Designing a nanobody against a DUF4258 domain-containing protein

The starting design is a nanobody (VHH) of 120 residues: QVQLQESGGGLVQAGGSLRLSCAASGSTLSKYNIGWYRQAPGKEREFVAGISIYGYTLYADSVKGRFTISRDNDTVYLQMNSLKPEDTAVYYCAAIDASARTMEEYKVYWGQGTQVTVSS

Its target is a DUF4258 domain-containing protein: MDIEAIRKAIILNCYEISQHAEREWHNDYLMLADLENAVLTGEIIEMYPDDPRGASCLISGKTTDRSPVHIVIGFLPKGWIRFITVYVPDPNKWEPDWKTRIKR

All structures and binding outcomes here are computed predictions, not measurements. Numbering runs sequentially along each chain and follows no antibody scheme.

The binder meets the target's helices with CDR1, CDR2 and part of its framework. Binder N33 hydrogen-bonds to the backbone of target I11, while binder F47 and L58 together cover target K8, I11 and L12. Binder Y54 rests on target A33, and binder Y56 lies against target N37 and L40, hydrogen-bonding to the former.

CDR3 follows a neighbouring target loop. Its I96, A100, M103 and Y106 between them reach target L12, N13, C14, E16 and the strand residue W80. Binder R101 pairs backbone to backbone with target I17 and forms a salt bridge with target E22.

Each candidate is built on the current lead, initially this design, and compared with it.

1. Q: Were the binder to carry N33Q/Y106F, how would it fare against the current lead?
A: Likely worse. Binder N33 bonds to the target's I11 backbone, and binder Y106 touches target N13, C14 and W80. With a longer amide at one site and no hydroxyl at the other, the candidate cannot be placed reliably. Either mutation could be responsible.

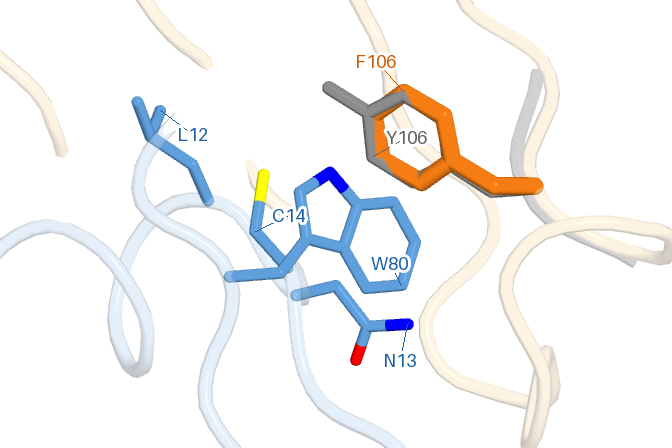
Y106F is shown with the old side chain in gray, the new one in orange, and target L12, N13, C14 and W80 in blue. The close-ups each come from a single predicted structure, whose polar contacts are dashed; only those that persist from model to model count as bonds in the text.

2. Q: How does L58D look for binding?
A: Poor; predicted binding deteriorates. This CDR2 leucine lies against target K8 and I11, and with aspartate no dependable arrangement emerges. Although an acid might seem to suit a lysine neighbour, the site probably prefers nonpolar contact with the lysine's carbon chain and the isoleucine.

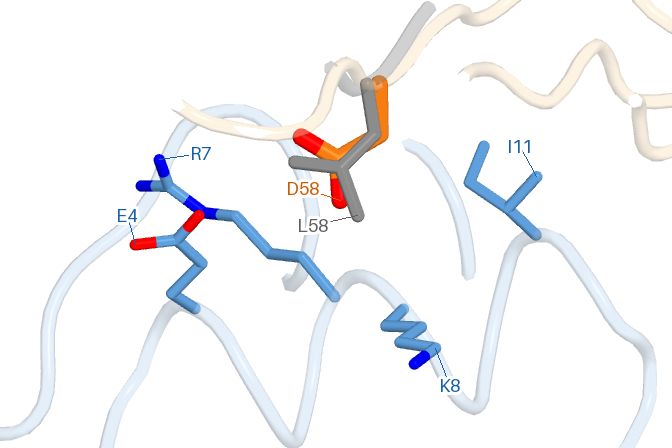
L58D is shown with target E4, R7, K8 and I11.

3. Q: Could you say whether the binder attaches better after M103Q?
A: Yes, it is predicted to attach better. Glutamine keeps methionine's contacts with target E16 and W80 and adds a hydrogen bond to E16. Elsewhere, target N13 gains hydrogen bonds from binder N33 and the A98 backbone but loses that from A100, and binder L58 trades target I11 for R7. Which shift matters is unclear. This candidate becomes the current lead.

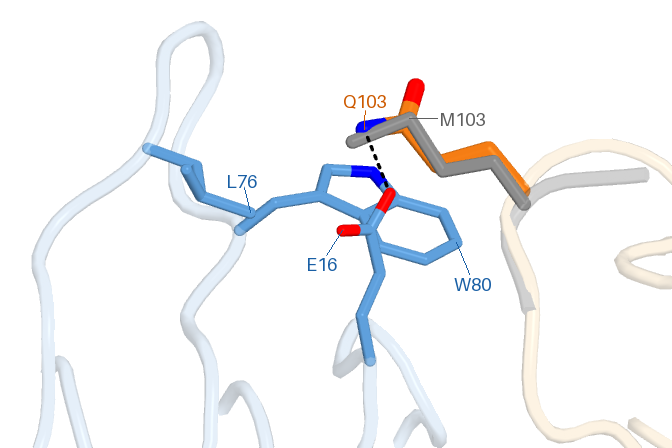
M103Q is shown with target E16, L76 and W80.

4. Q: Were the binder to carry S99K, how would it fare?
A: Likely worse than the current lead. This CDR3 serine only grazes target N13, yet the lysine version has no reliable placement. Lost contact explains little, so the small serine may matter to the loop's shape.

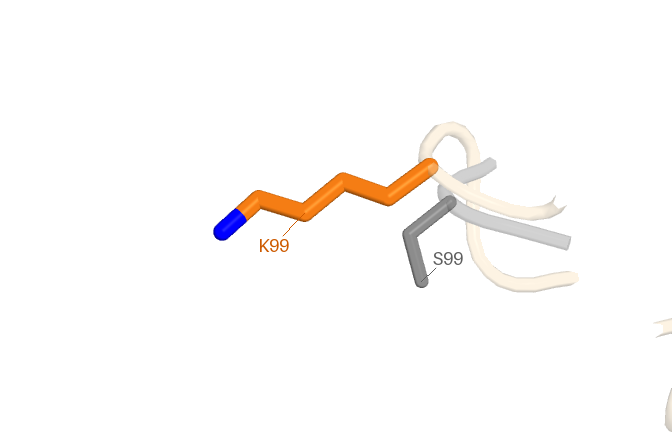
S99K is shown, with no target residue close enough to draw.

5. Q: How does S99N/Q103E look for binding?
A: Very poor; predicted binding deteriorates sharply. Binder S99 hardly meets target N13, while binder Q103 bonds to target E16 and leans on W80. The candidate enlarges the first residue and makes the second acidic, but its placement is uncertain, and this pair alone cannot apportion the loss.

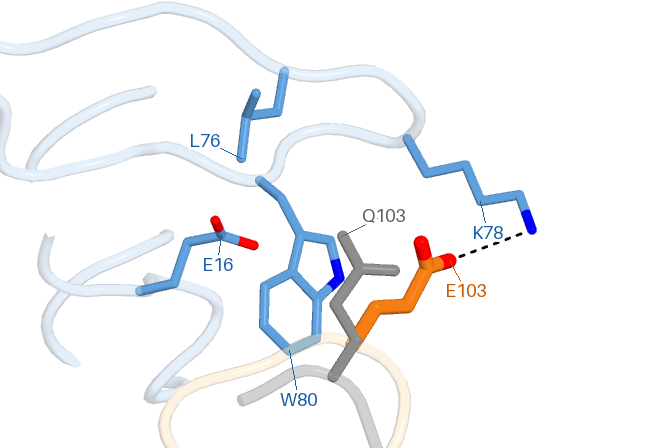
Q103E is shown with target E16, L76, K78 and W80.

6. Q: Does the binder attach better after Y106L?
A: No, it is expected to attach about as before. Leucine keeps tyrosine's contacts with target N13 and W80 and gives up C14. A sizeable nonpolar side chain seems sufficient here, even without a ring. The current lead keeps Y106.

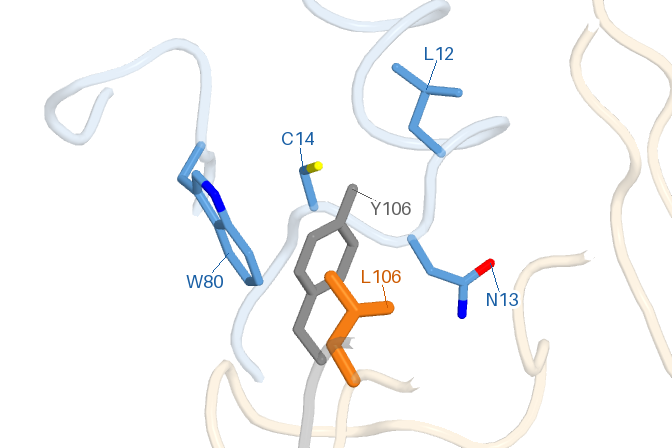
Y106L is shown with target L12, N13, C14 and W80.

7. Q: How would a binder carrying S99D fare against the current lead?
A: Likely worse. Serine's faint contact with target N13 gives way to a complex that cannot be modelled with confidence. Since both charges do poorly here, the position may need a small, neutral residue.

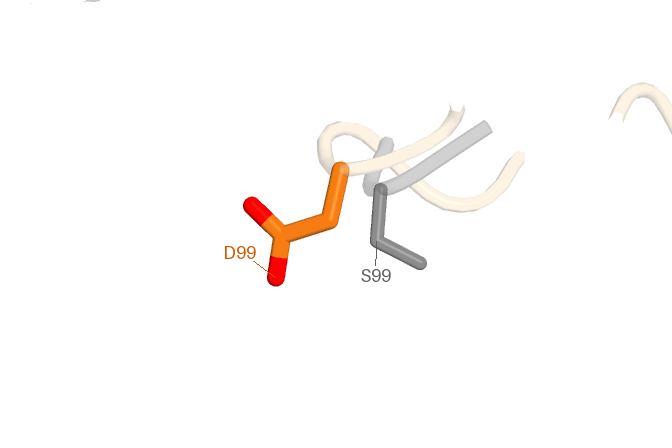
S99D is shown, with no target residue near enough to appear.

8. Q: How does Q103E alone look for binding?
A: Unremarkable, with predicted binding about unchanged, so Q103 stays. Glutamate loses contact with target E16, as like charges might, and only brushes W80. Target N13 loses its contacts with binder N33, I96 and A98 but regains the A100 backbone bond. The bond to target E16 thus seems dispensable, and candidate 5's loss points to S99N or the combination.

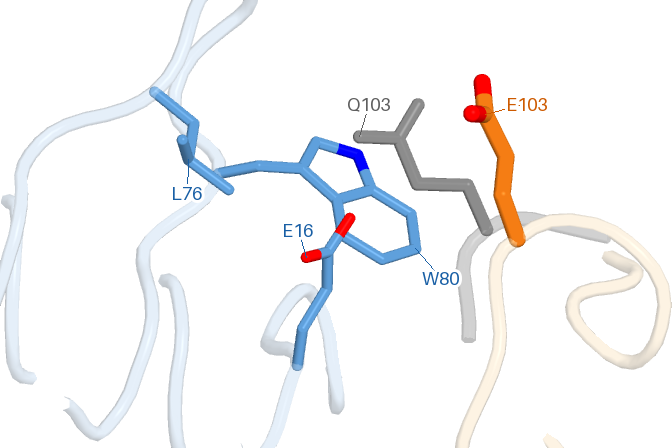
Q103E is shown with target E16, L76 and W80.

9. Q: Could you say whether L58I makes the binder attach better?
A: No, modelled attachment is about as before. Isoleucine holds leucine's contacts with target R7 and K8 and also reaches I11. Set beside the aspartate result, this suggests that nonpolar character matters more than branching. The current lead keeps L58.

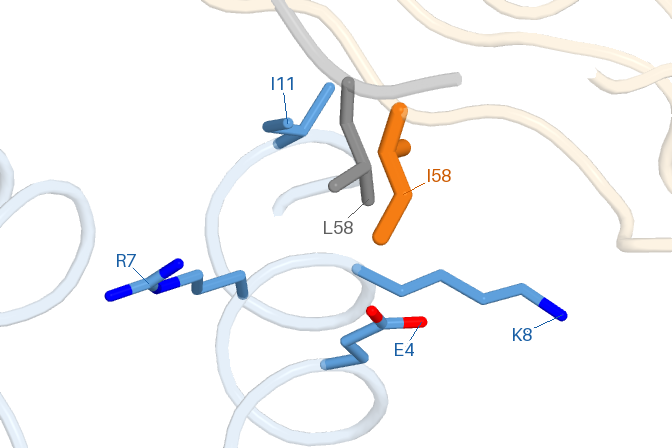
L58I is shown with target E4, R7, K8 and I11.

10. Q: Were the binder to carry D97L, how would it fare?
A: Likely worse than the current lead. The aspartate makes only glancing contact with target N13, and the leucine version finds no clear position on the target. The contacts offer no explanation, though a short polar side chain may help organise CDR3.

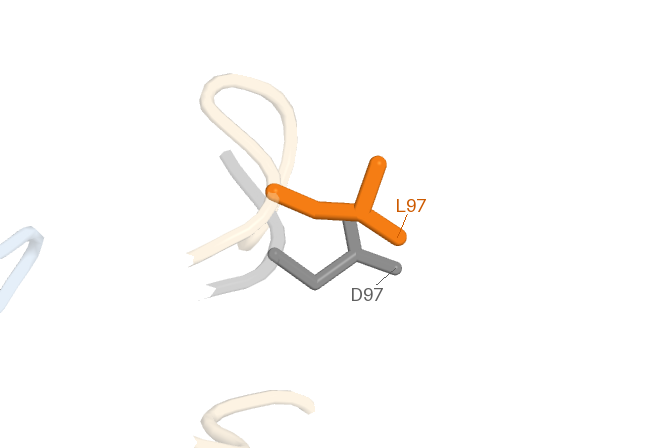
D97L is shown, with no target residue close enough to draw.

11. Q: How does G50F/I51T look for binding?
A: Very poor; predicted binding falls steeply. Both original CDR2 residues just skim target I11, and the new contacts cannot be assigned reliably. A ring replacing glycine could crowd the interface, or threonine could weaken the binder's core, but the effects are not separated.

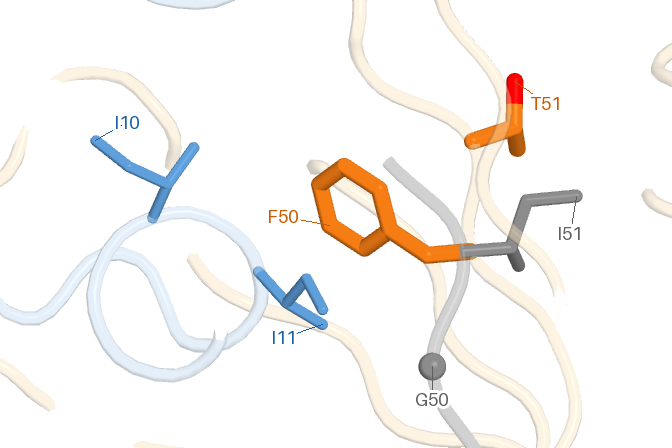
G50F/I51T is shown with target I10 and I11.

12. Q: Does the binder attach better after N33I/S52W?
A: No, it is predicted to attach far less well, with no trustworthy placement. Isoleucine lacks the amide of binder N33, which bonds to target N13 and the I11 backbone. Tryptophan adds great bulk where binder S52 scarcely reaches target I11. Lost bonding, crowding or both could be the cause.

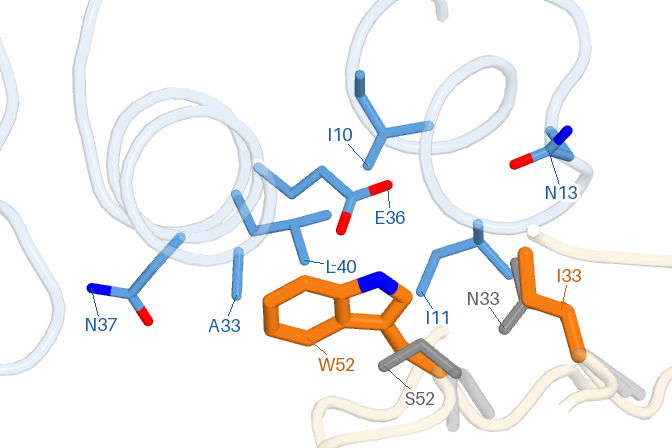
N33I/S52W is shown with target I10, I11, N13, A33, E36, N37 and L40.

13. Q: How would a binder carrying I96V/D97S fare against the current lead?
A: Likely worse. Binder I96 rests against target L12 and N13, and binder D97 lightly touches the latter. Trimming both side chains leaves the complex uncertain, perhaps by loosening the base of CDR3, though neither mutation can be singled out.

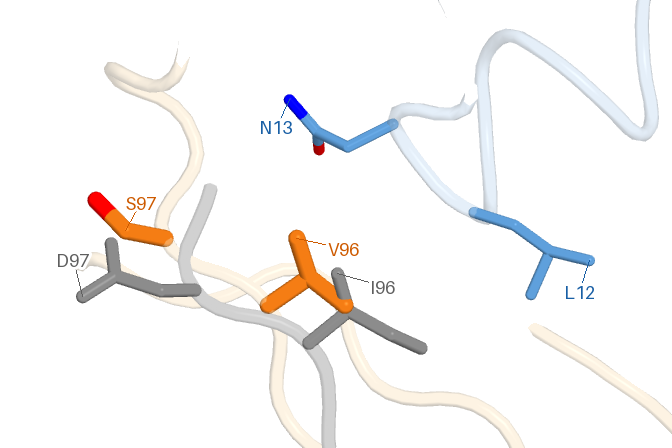
I96V/D97S is shown with target L12 and N13.

14. Q: How does T57Y/V108E look for binding?
A: Promising: predicted binding improves. Neither position 57 in CDR2 nor 108 in CDR3 touches the target consistently, before or after. Binder S52 gains a hydrogen bond to target E36, so the benefit may be indirect, and neither mutation can claim it alone. Both join M103Q in the current lead.

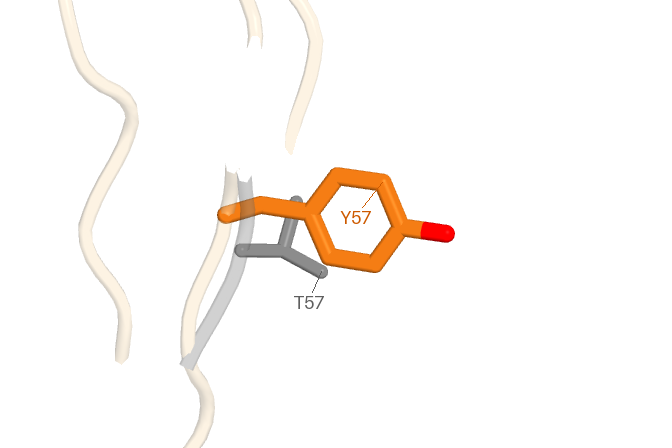
T57Y is shown, with no target residue near enough to appear.

15. Q: Could you say whether the binder attaches better after Y56F?
A: Yes, it is predicted to attach far better. The ring loses its hydrogen bond to target N37 but stays against E36, N37 and L40 and now reaches A33. Binder A100 regains its backbone bond to target N13, while binder N33 and I96 let go of that residue and binder S52 loses its bond to target E36. Without the hydroxyl, the ring probably sits more snugly on the helix. Y56F enters the current lead.

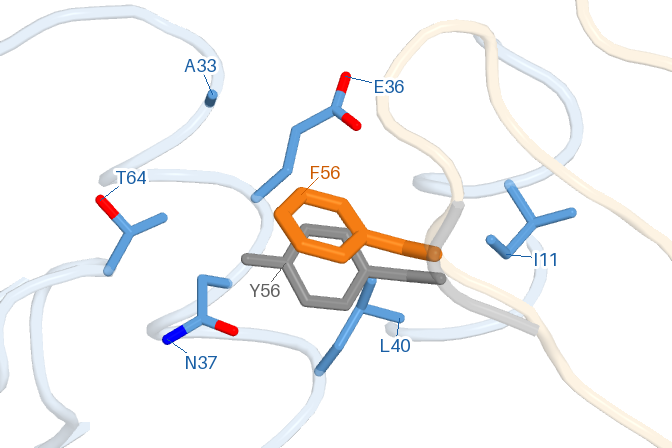
Y56F is shown with target I11, A33, E36, N37, L40 and T64.

16. Q: Were the binder to carry F56V, how would it fare?
A: Likely far worse than the current lead. Valine retains target L40 but loses A33, E36 and N37, apparently being too short to span the patch. Binder N33 and Y106 regain contact with target N13, and binder S52 bonds to target E36 again, without making up the loss.

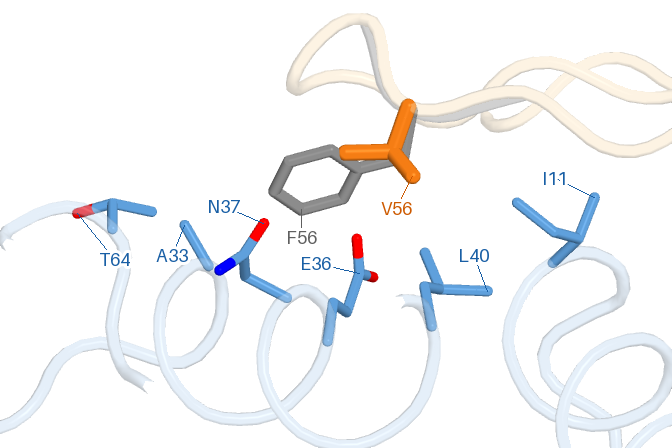
F56V is shown with target I11, A33, E36, N37, L40 and T64.

17. Q: How does F56Y/Y106Q look for binding?
A: Very poor; predicted binding drops greatly, and no dependable arrangement emerges. The hydroxyl returns to the ring covering target A33, E36, N37 and L40, while a polar amide replaces the ring against target C14 and W80. Candidate 15 suggests that the reversal could suffice, leaving the share of Y106Q unknown.

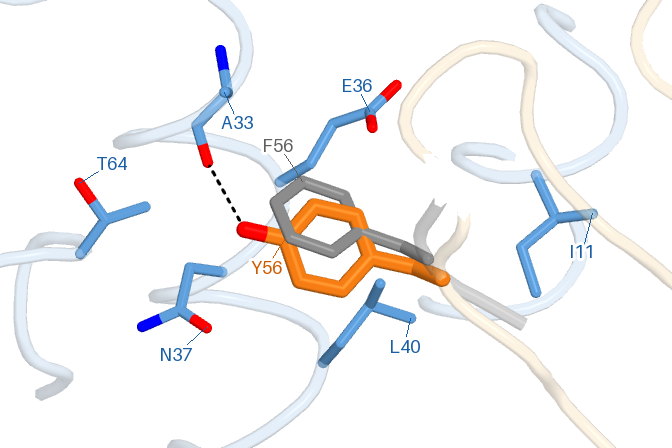
F56Y is shown with target I11, A33, E36, N37, L40 and T64.

18. Q: Does the binder attach better after D97T/A100N?
A: No, it is expected to attach less well. In the current lead, both positions make backbone hydrogen bonds to target N13. Threonine preserves its bond, but asparagine does not, merely brushing target N13, Y15 and I17. Binder Y54 and Y106 gain contact with target L32 and N13, respectively. The lost bond may matter, but neither mutation is tested alone.

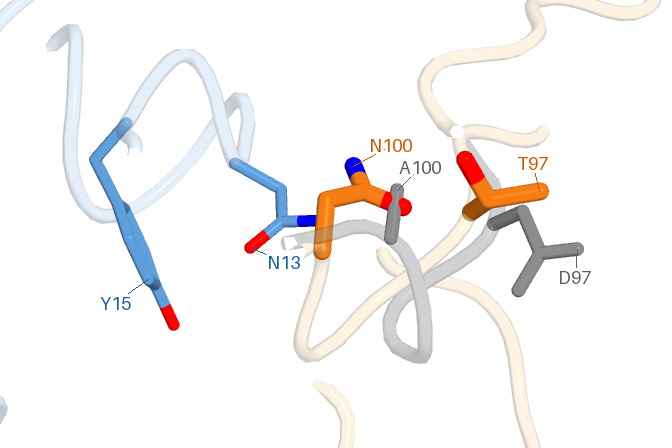
D97T/A100N is shown with target N13 and Y15.

19. Q: Were the binder to carry Q103I, how would it fare?
A: Likely on par with the current lead, which keeps Q103. Isoleucine still lies against target E16 and W80, and the hydrogen bond to E16 now involves the backbone. A polar side chain appears optional here.

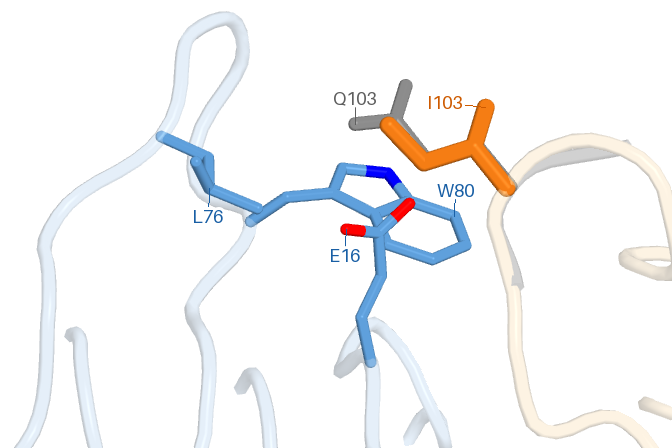
Q103I is shown with target E16, L76 and W80.

The best design overall is candidate 15, which carries Y56F/T57Y/M103Q/V108E and is predicted to bind far better than the start, with a confidently modelled interface.

Its sequence is: QVQLQESGGGLVQAGGSLRLSCAASGSTLSKYNIGWYRQAPGKEREFVAGISIYGFYLYADSVKGRFTISRDNDTVYLQMNSLKPEDTAVYYCAAIDASARTQEEYKEYWGQGTQVTVSS

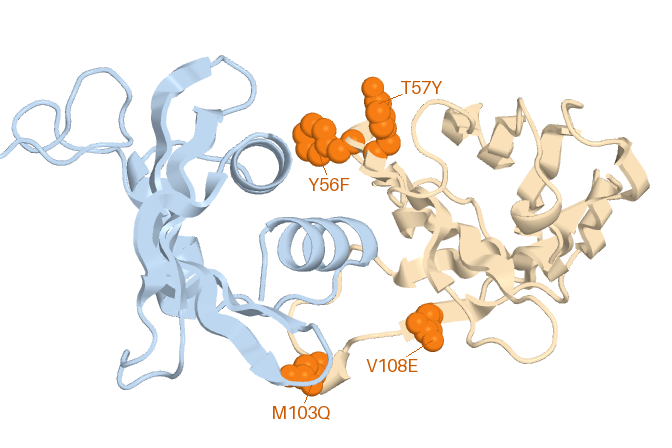
The final complex shows the target in pale blue and the binder in pale orange, with the Y56F/T57Y/M103Q/V108E side chains as orange spheres.

Against this target's helices, the predictions favor a nonpolar binder surface. The clearest preference is phenylalanine at binder position 56, spanning target A33, E36, N37 and L40, with binder Y54 alongside. Binder Y37, F47, I96 and a leucine or isoleucine at 58 together cover target R7, K8, I11 and L12, while binder N33 supplies a short amide to the target's I11 backbone.

Along the target's loop, they favor backbone hydrogen bonds from binder D97 and A100 to target N13, and from binder R101 to target I17. There is more freedom near target W80. Binder position 103 does better with glutamine than methionine and also accepts glutamate or isoleucine, while 106 takes tyrosine or leucine. T57Y/V108E is favored as a pair despite making no steady contact.

The predictions argue against tyrosine or valine at binder position 56, aspartate at 58, leucine at 97 and either charge at 99. They also strongly disfavor G50F/I51T and N33I/S52W, both of which bring a large ring near target I11. An extra hydrogen bond is not worth pursuing at the expense of the phenylalanine's fit on the helix.